Engineer: How should a small helical binder cover a patch of aromatic and aliphatic side chains while accommodating the mixed charges around it? The site belongs to a UDP-glycosyltransferase domain-containing protein from Pentapetalae.

Target: MAASLNVPSVLFLTPGAAAVGPLVRSPETETEHLEIMDWLNSKERCSTVFASFGTEYFLSKEETEELALGLELSKVNFLWVVRFPVGQNMKLEEALPKGFLERVGNRGKVVQGWAPQLTILSHWSIGGFVSHCGWSSVMEGLKLGVPIIGMPMHLDQPLNAKLIVDAGVGEEVVRDKNGNVDRHEVAKVVREVVAEKSGQRLRKKAREFSEIMKSNGEKEIDEAVNELLNLCKPITRQDSVEMLY

Starting binder: MHDIILAIKFFNVKVERHKKHKKNGDTKKAAKDAKDMKAVASKLLSLIYAAVGNDEKSRKRSRKEVLDQLKKNL

In silico complex, binder last:
């Protein structure tokens, strides 16, 4: 009863400090930006995934290992932004599997802390966005026509990942029965979105969403308003249960 | 504004899936779609309220007035 009134299943995700947001500018940040763009410029069209998981939650050591080895197994190019909680002084090499950076070589680039996410996502070499599916990140990826590879963690992210899949604008890396990330599932989904012909359908649909988001079609807004008002109508005796469920 | 349009698109996708599953007699899938539609509708309402303002007067407006105000701001 009280839980129903507070409706914990009804979640707002306030647009917040997504993975985008400039840090205090420094010579090191500007140098990393240039290195990132030079690296991306060396890649073929739609050959590369960008991986970022927002600023509010951090991958565990186990999740980081499985993602890293999954990206390695995928043989797809990747640019991965790794973040650590404030106050943890972990070196990047300690967080990654032994020998990982040497084995992937120039196929992978790992950046600590910050990256220019919108600039990266707009780059022609990016063919997929590995994301926790925070609302802001989903919006940014789809606005730029980039299909989403969902790795939801909590809050409304599981719903957002489901919406992405249902809309045909991405795929989800499904966790195993114990809730763990599995490197083989990561590799499989990354390849399906970026390397295999099935990814062409996803990219086409993502571009269609991008065009819709750029247009403020009055007809689409009116139709959605009417559907929304129907959901909010006072309950009539005849139809109330079907509309609510 | 882009987030409202995206939410509308996602809502419409779930509406179409709900209609399809209901027509096909997939009652379990239709129930899941209805639950998802409710969740997306709540998110859409939240985005609309944020766009038109979050003050005492805005919260007292009718749902129709809120949506009409949003249209005028487009």
């Amino acid at each position: 009863m009280a839980a129903s009134l507070n409706v914990p299943s009804v979640l707002f995700l306030t647009p917040g400090a997504a993975a985008v947001g400039p840090l205090v500018r420094s010579p090191e940040t500007e140098t990393e930006h240039l290195e990132i763009m030079d690296w991306l410029n060396s890649k073929e069209r739609c050959s590369t995934v960008f991986a970022s998981f927002g600023t509010e939650y951090f991958l565990s050591k186990e999740e980081t290992e499985e993602l890293a080895l999954g990206l390695e197994l995928s043989k797809v190019n990747f640019l991965w932004v790794v973040r650590f909680p404030v106050g943890q002084n972990m070196k990047l090499e300690e967080a990654l599997p032994k020998g990982f950076l040497e084995r992937v070589g120039n196929r992978g680039k790992v950046v600590q802390g910050w990256a220019p996410q919108l600039t990266i996502l707009s780059h022609w070499s990016i063919g997929g966005f590995v994301s926790h599916c925070g609302w802001s990140s989903v919006m940014e990826g789809l606005k730029l026509g980039v299909p989403i590879i969902g790795m939801p963690m909590h809050l409304d992210q599981p719903l957002n990942a489901k919406l992405i899949v249902d809309a045909g604008v991405g795929e989800e890396v499904v966790r195993d029965k114990n809730g763990n990330v599995d490197r083989h599932e990561v590799a499989k989904v990354v390849r399906e979105v970026v390397a295999e012909k099935s990814g062409q359908r996803l990219r086409k649909k993502a571009r269609e969403f991008s065009e819709i988001m750029k247009s403020n079609g009055e007809k689409e807004i009116d139709e959605a308003v009417n559907e929304l008002l129907n959901l909010c109508k006072p309950i009539t005796r005849q139809d109330s249960v079907e509309m609510l469920y | 504004m882009h987030d409202i349009i995206l939410a509308i698109k996602f809502f419409n996708v779930k509406v179409e899936r709900h209609k399809k599953h209901k027509k096909n007699g997939d009652t379990k899938k239709a129930a899941k779609d209805a639950k998802d539609m409710k969740a997306v509708a709540s998110k859409l309402l939240s985005l609309i309220y944020a766009a038109v303002g979050n003050d005492e007067k805005s919260r007292k407006r009718s749902r129709k007035e809120v949506l009409d105000q949003l249209k005028k701001n487009l």

Analyst: The structures and all changes in binding are predictions, not measurements. The binder's first helix lies across target Trp135, Met139, Phe209 and Met213, and its second passes Lys162. Every residue we mention above position 100 is the target's; the rest are the binder's.

Engineer: What does glutamate in place of Lys32 do?

Analyst: Lys32, on the second helix, has no lasting contact. The edit brings a large predicted gain and is kept. Glu32 grazes Lys162, and the binder shifts, setting Arg63 against Leu229 and Leu67 against Asp222. Reversing the charge may relieve repulsion from Lys162.

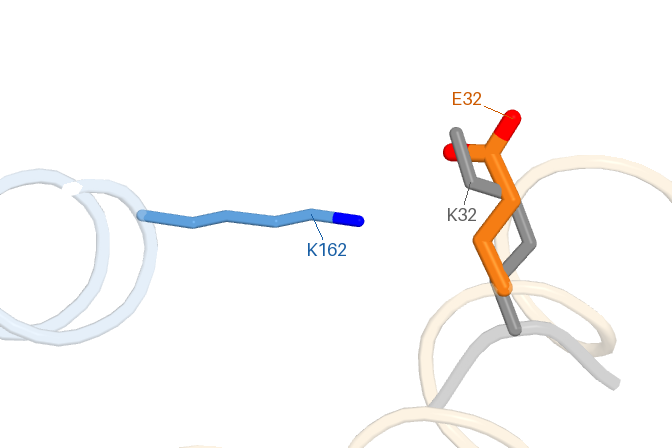
Glutamate (orange) in place of Lys32 (gray), with target Lys162 (blue). Here and below, any dashes link polar atoms that lie close in one sampled model; only those that persist from model to model count as bonds in the text.

Engineer: And alanine in place of Glu32, with valine in place of Leu67?

Analyst: Glu32 brushes Lys162; Leu67, on the third helix, meets Asp222 and Val225. Predicted affinity is about level, so neither is adopted. Ala32 loses its contact and Val67 retains Val225. Perhaps removing lysine matters more than adding glutamate.

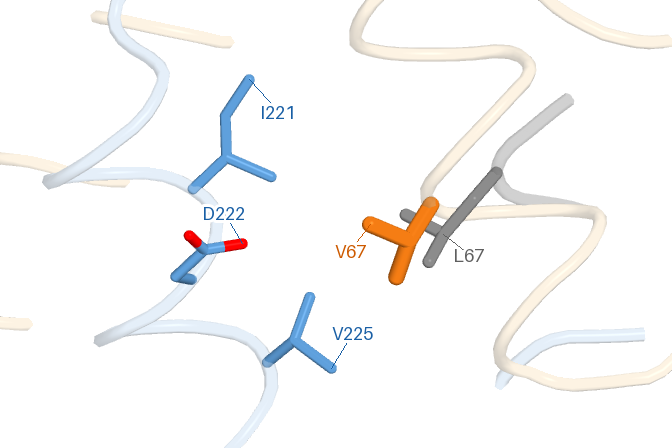
Valine in place of Leu67, with target Asp222 and Val225.

Engineer: What about alanine in place of Asp36 and phenylalanine in place of Leu67?

Analyst: Asp36, on the second helix, salt-bridges Lys162, while Leu67 touches Asp222 and Val225. The predicted loss is large, and no reliable pose emerges. Losing the bridge or crowding the third helix could be responsible.

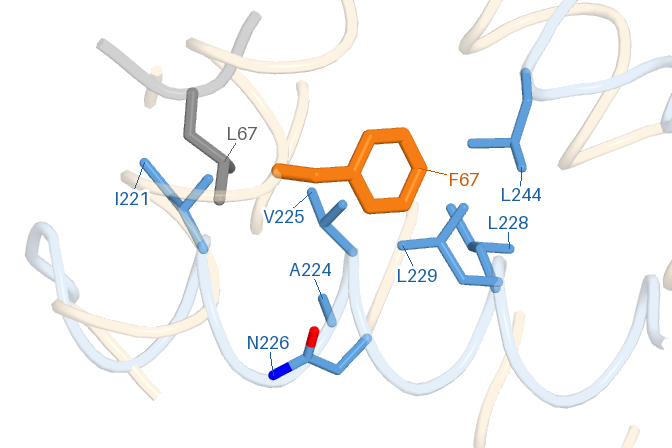
Phenylalanine in place of Leu67, overlaid on the earlier pose near target Val225 and Leu228.

Engineer: Tyrosine in place of Ile5, plus glutamine in place of Glu32?

Analyst: Ile5, on the first helix, rests against Ile212, Met213 and Asn216; Glu32 skims Lys162. This is expected to be a much weaker binder, with no trustworthy placement. Since position 32 appears to tolerate alanine, tyrosine's bulk is the likelier cause.

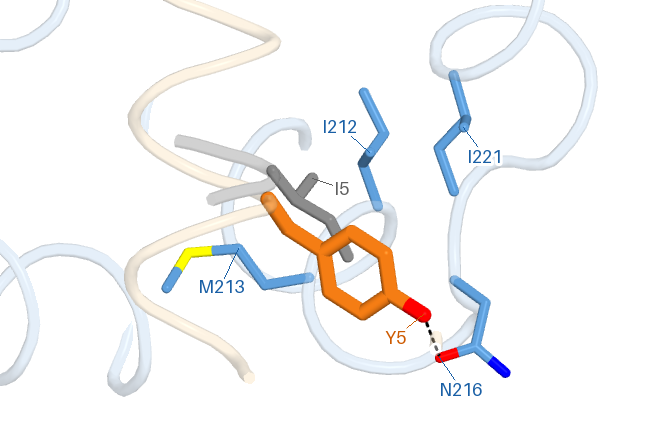
Tyrosine in place of Ile5, with target Ile212, Met213 and Asn216.

Engineer: Take tryptophan in place of Asp36, valine in place of Leu44 and glutamine in place of Arg63.

Analyst: Asp36 pairs with Lys162, Leu44 touches Leu228, and Arg63 meets Val225, Asn226 and Leu229. The combination is computed to be unfavorable. Trp36 still touches Lys162, Val44 keeps Leu228, and Gln63 moves to Cys232. The missing salt bridge and Asn226 hydrogen bond may both matter.

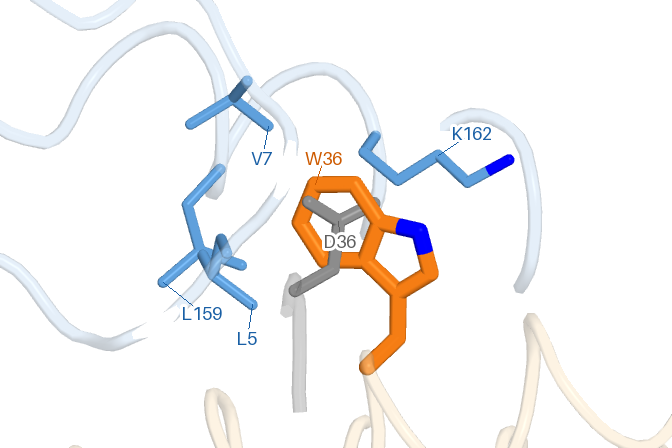
Tryptophan in place of Asp36, with target Leu159 and Lys162.

Engineer: How about isoleucine in place of both Phe10 and Tyr49?

Analyst: Phe10 nestles among Trp135, Val138, Leu163, Ile164, Ala167 and Phe209; Tyr49 has no regular partner. Predicted affinity is far lower, and the pose is uncertain. Isoleucine probably cannot fill the ring's hydrophobic pocket, though losing Tyr49 could contribute.

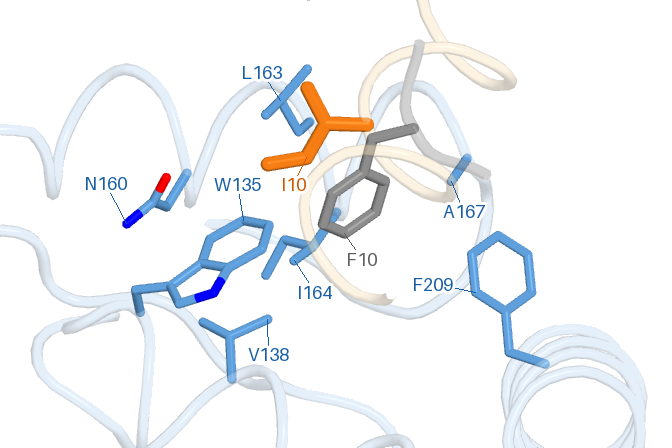
Isoleucine in place of Phe10, overlaid on the earlier pose near target Trp135 and Phe209.

Engineer: And leucine in place of Lys9, with methionine in place of Leu45?

Analyst: Lys9 lies against Phe209 and Ile212; Leu45 brushes Met243 and Leu244. The pair is expected to enhance affinity and joins the best design so far. Both keep their neighbors, while a shift lets Asn12 hydrogen-bond to Glu220's backbone. Leucine plausibly covers the nonpolar patch without the cost of burying a charge, but neither edit is tested alone.

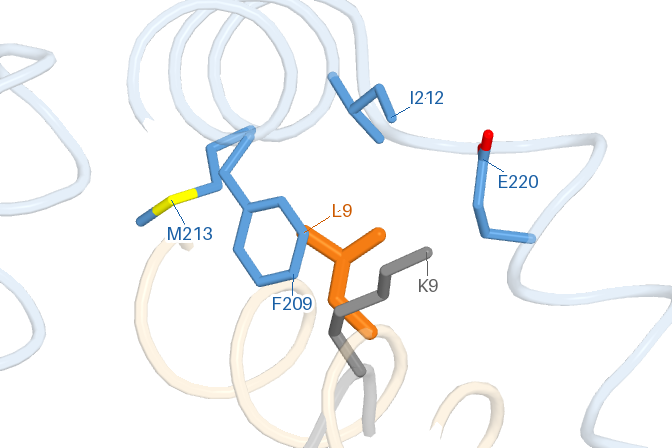
Leucine in place of Lys9, with target Phe209 and Ile212.

Engineer: This round has serine in place of His2, lysine in place of Asn12 and threonine in place of Ser46.

Analyst: His2 meets Met139, Lys143 and Met213, Asn12 bonds to Glu220, and Ser46 lacks a partner. Predicted binding hardly moves, so none is kept. Ser2 hydrogen-bonds to Lys143 and Met213's backbone, Lys12 salt-bridges Glu223, and Thr46 stays free, suggesting an even trade.

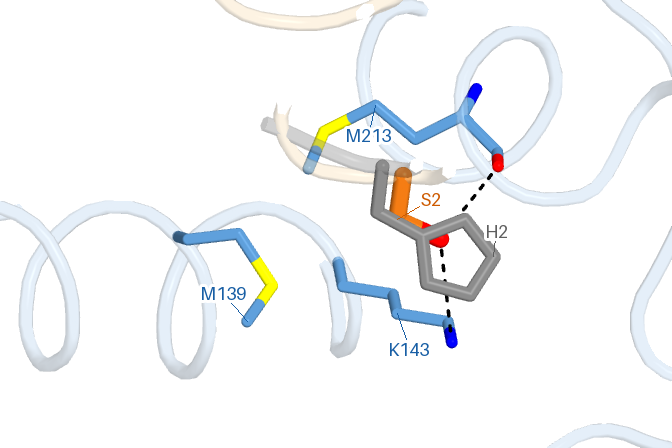
Serine in place of His2, with target Met139, Lys143 and Met213.

Engineer: Lysine in place of Ser58?

Analyst: This third-helix serine makes no persistent contact. Computed affinity is essentially unchanged, and the edit is set aside. Lysine finds no partner either, which probably explains it.

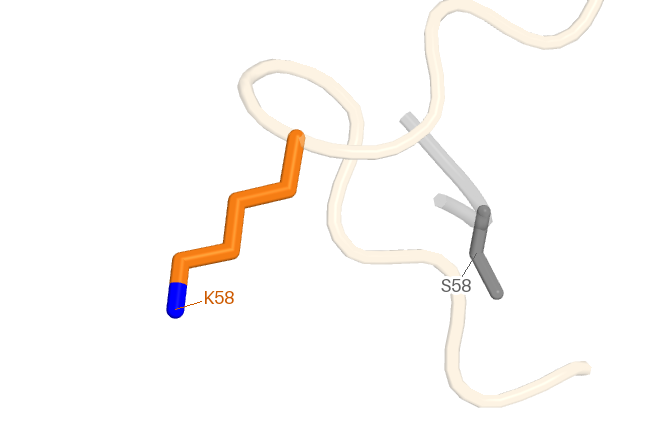
Lysine in place of Ser58, with the old binder overlaid on the new pose.

Engineer: Alanine in place of Ser62?

Analyst: Ser62, a turn along, also lacks a partner. The edit is predicted to be neutral and is not retained. Ala62 stays unengaged; as the pose shifts, contacts gained and lost elsewhere may cancel.

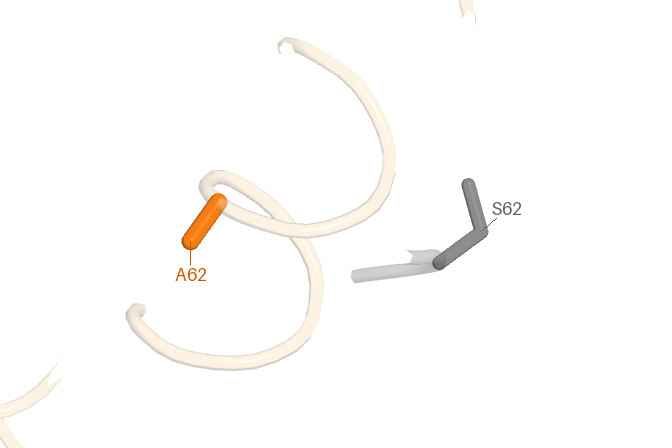
Alanine in place of Ser62, with the old binder overlaid on the new pose.

Engineer: What of lysine in place of Ser42, phenylalanine in place of Arg63 and tyrosine in place of Leu74?

Analyst: Ser42 hydrogen-bonds to the backbone of Leu244 and Tyr245, Arg63 touches Cys232, and terminal Leu74 meets Asn216 and Ile221. Expected affinity is similar, so the best design so far stands. Lys42 meets Leu244, Phe63 reaches Ile235, and Tyr74 grazes Asn216. These peripheral contacts seem interchangeable.

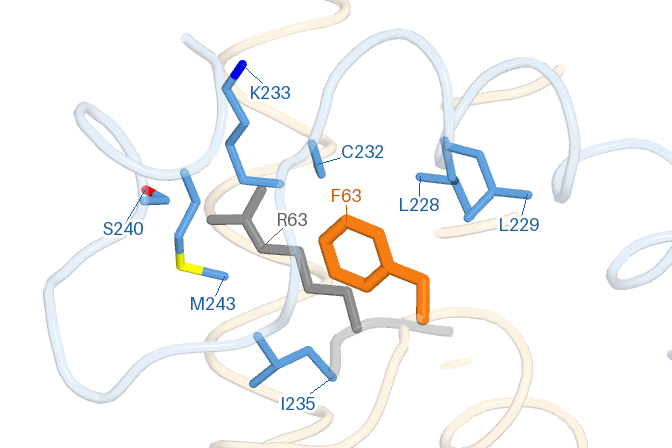
Phenylalanine in place of Arg63, with target Cys232 and Ile235.

Engineer: Tryptophan in place of Phe11, with phenylalanine in place of Val13?

Analyst: Phe11 contacts Ala224, Glu227, Leu228 and Leu231; Val13 contacts Asp166 and Ala167. The pair is expected to reduce affinity. Trp11 retains only Glu227, Phe13 meets Ala167, Lys205 and Phe209, and Asn12's hydrogen bond disappears. The larger rings may displace the first helix.

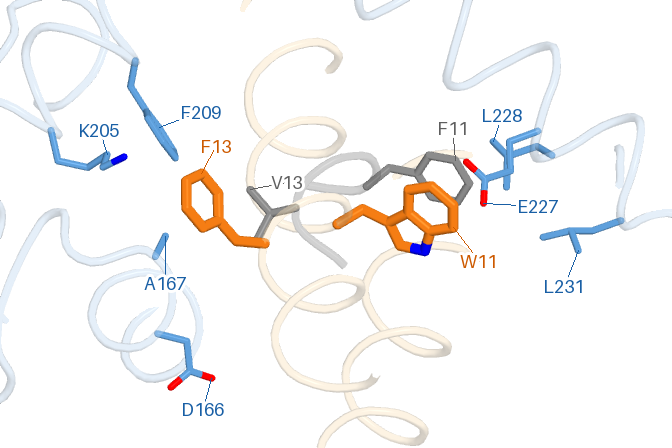
Tryptophan in place of Phe11 and phenylalanine in place of Val13, with target Phe209 and Glu227.

Engineer: Suppose we combine lysine in place of Ser58, alanine in place of Ser62 and leucine in place of Glu65.

Analyst: None of these third-helix residues consistently touches the target. The result is a predicted gain, and all are carried forward. In a shifted pose, Leu65 lies against Val225 and Asn226, Lys58 salt-bridges Glu220, and Ala62 stays free; Met1 and Ile4 reach Ile221. The first two edits look neutral alone, pointing to leucine's nonpolar packing, though the combination may be needed.

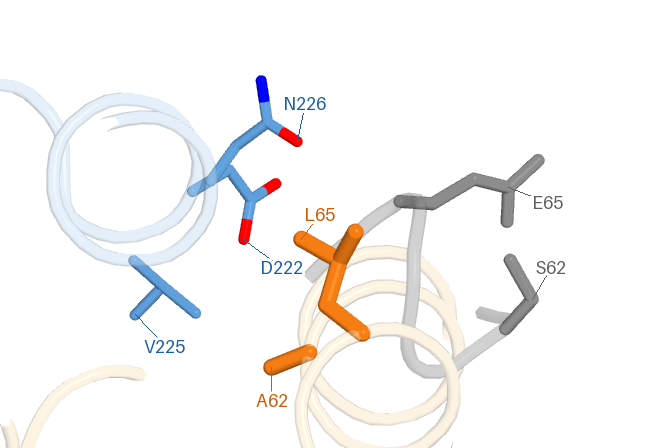
Leucine in place of Glu65 and alanine in place of Ser62, with target Val225 and Asn226 and the old binder overlaid on the new pose.

Engineer: And tryptophan in place of Asp3, isoleucine in place of Asn12 and arginine in place of Lys58?

Analyst: Asp3 touches Trp135, Asn12 now hydrogen-bonds to Leu228's backbone, and Lys58 pairs with Glu220. Predicted affinity is lower. Trp3 covers Trp135 and Met139, Ile12 loses contact, and Arg58 turns to the backbone of Leu231 and Lys233. Giving up the earlier polar anchors may outweigh the added packing.

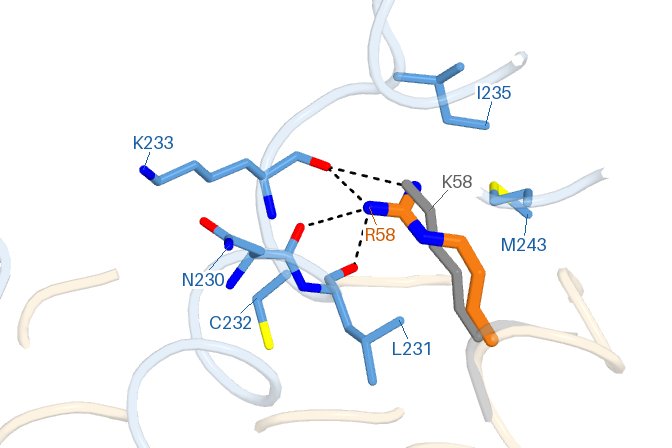
Arginine in place of Lys58, with target Leu231 and Lys233 and the old binder overlaid on the new pose.

Engineer: Leucine in place of Asp3, plus isoleucine in place of Gln69?

Analyst: Asp3 adjoins Trp135; Gln69 touches Leu229 and hydrogen-bonds to Asn230. No clear change is predicted, and neither is kept. Leu3 spans Trp135 and Met139 while Ile69 meets Ala224, perhaps offsetting the lost bond.

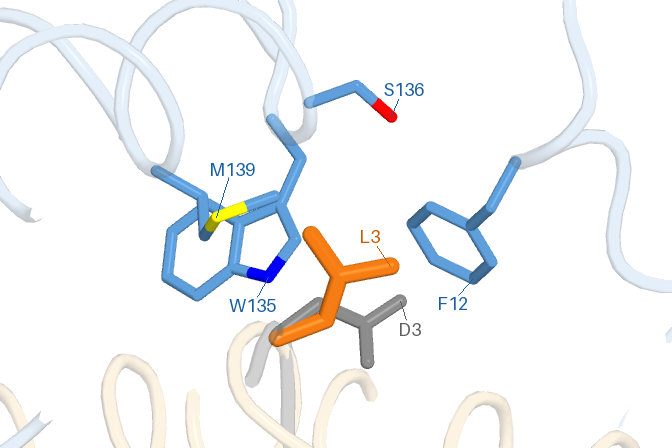
Leucine in place of Asp3, with target Trp135 and Met139 and the old binder overlaid on the new pose.

Engineer: What about leucine in place of Phe10 and valine in place of Asn12?

Analyst: Phe10 fills its pocket, and Asn12 bonds to Leu228. This is expected to be a weaker binder. Leu10 reaches only Trp135 and Leu163, and Val12 has no partner. An underfilled pocket and the missing hydrogen bond are both plausible causes.

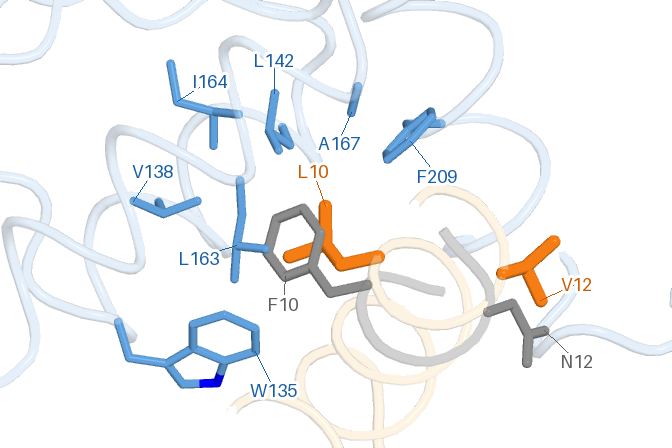
Leucine in place of Phe10 and valine in place of Asn12, with target Trp135, Leu163 and Phe209.

Engineer: Serine in place of His2, with isoleucine in place of Val40?

Analyst: His2 hydrogen-bonds to Lys143 beside Met139 and Met213; Val40 touches Leu163. Predicted affinity holds about steady, so neither is adopted. Ser2 preserves the bond and Ile40 the packing, which likely explains the tolerance.

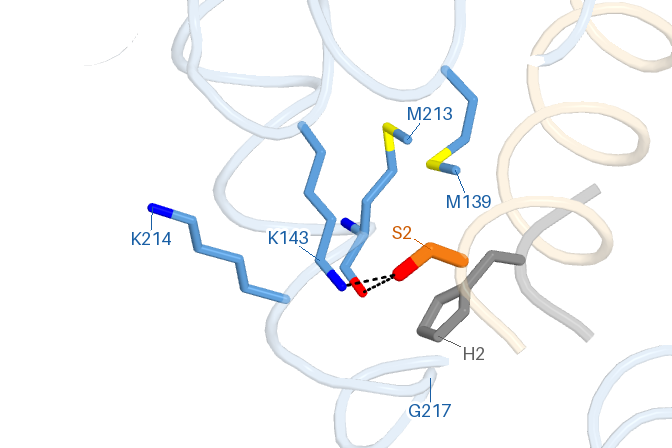
Serine in place of His2, with target Met139 and Lys143.

Engineer: Which design ranks highest overall?

Analyst: The one carrying Leu9, Glu32, Met45, Lys58, Ala62 and Leu65, with a large predicted gain over the start and a confidently modelled interface.

Its sequence: MHDIILAILFFNVKVERHKKHKKNGDTKKAAEDAKDMKAVASKLMSLIYAAVGNDEKKRKRARKLVLDQLKKNL

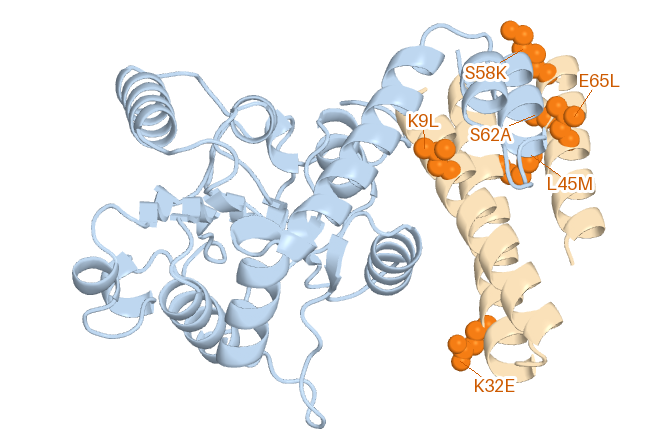
The final complex, with the target pale blue, the binder pale orange and changed side chains as orange spheres.

Engineer: So what does this target want?

Analyst: The predictions favor a nonpolar first-helix face, with Ile5, Leu6, Leu9 and aromatic Phe10 covering the surface around Trp135, Phe209 and Met213. Leu65 extends that packing to Val225. Around the rim, they favor complementary charges: Asp36 by Lys162, Lys14 and Arg17 by Asp166, and Lys58 by Glu220. Polar side chains appear to suit positions 2 and 12.

They argue against lysine at 32. Less certainly, because those edits come in groups, they disfavor shrinking Phe10, removing the acid at 36, making position 12 nonpolar, or adding aromatic bulk at 5, 11, 13 or 67.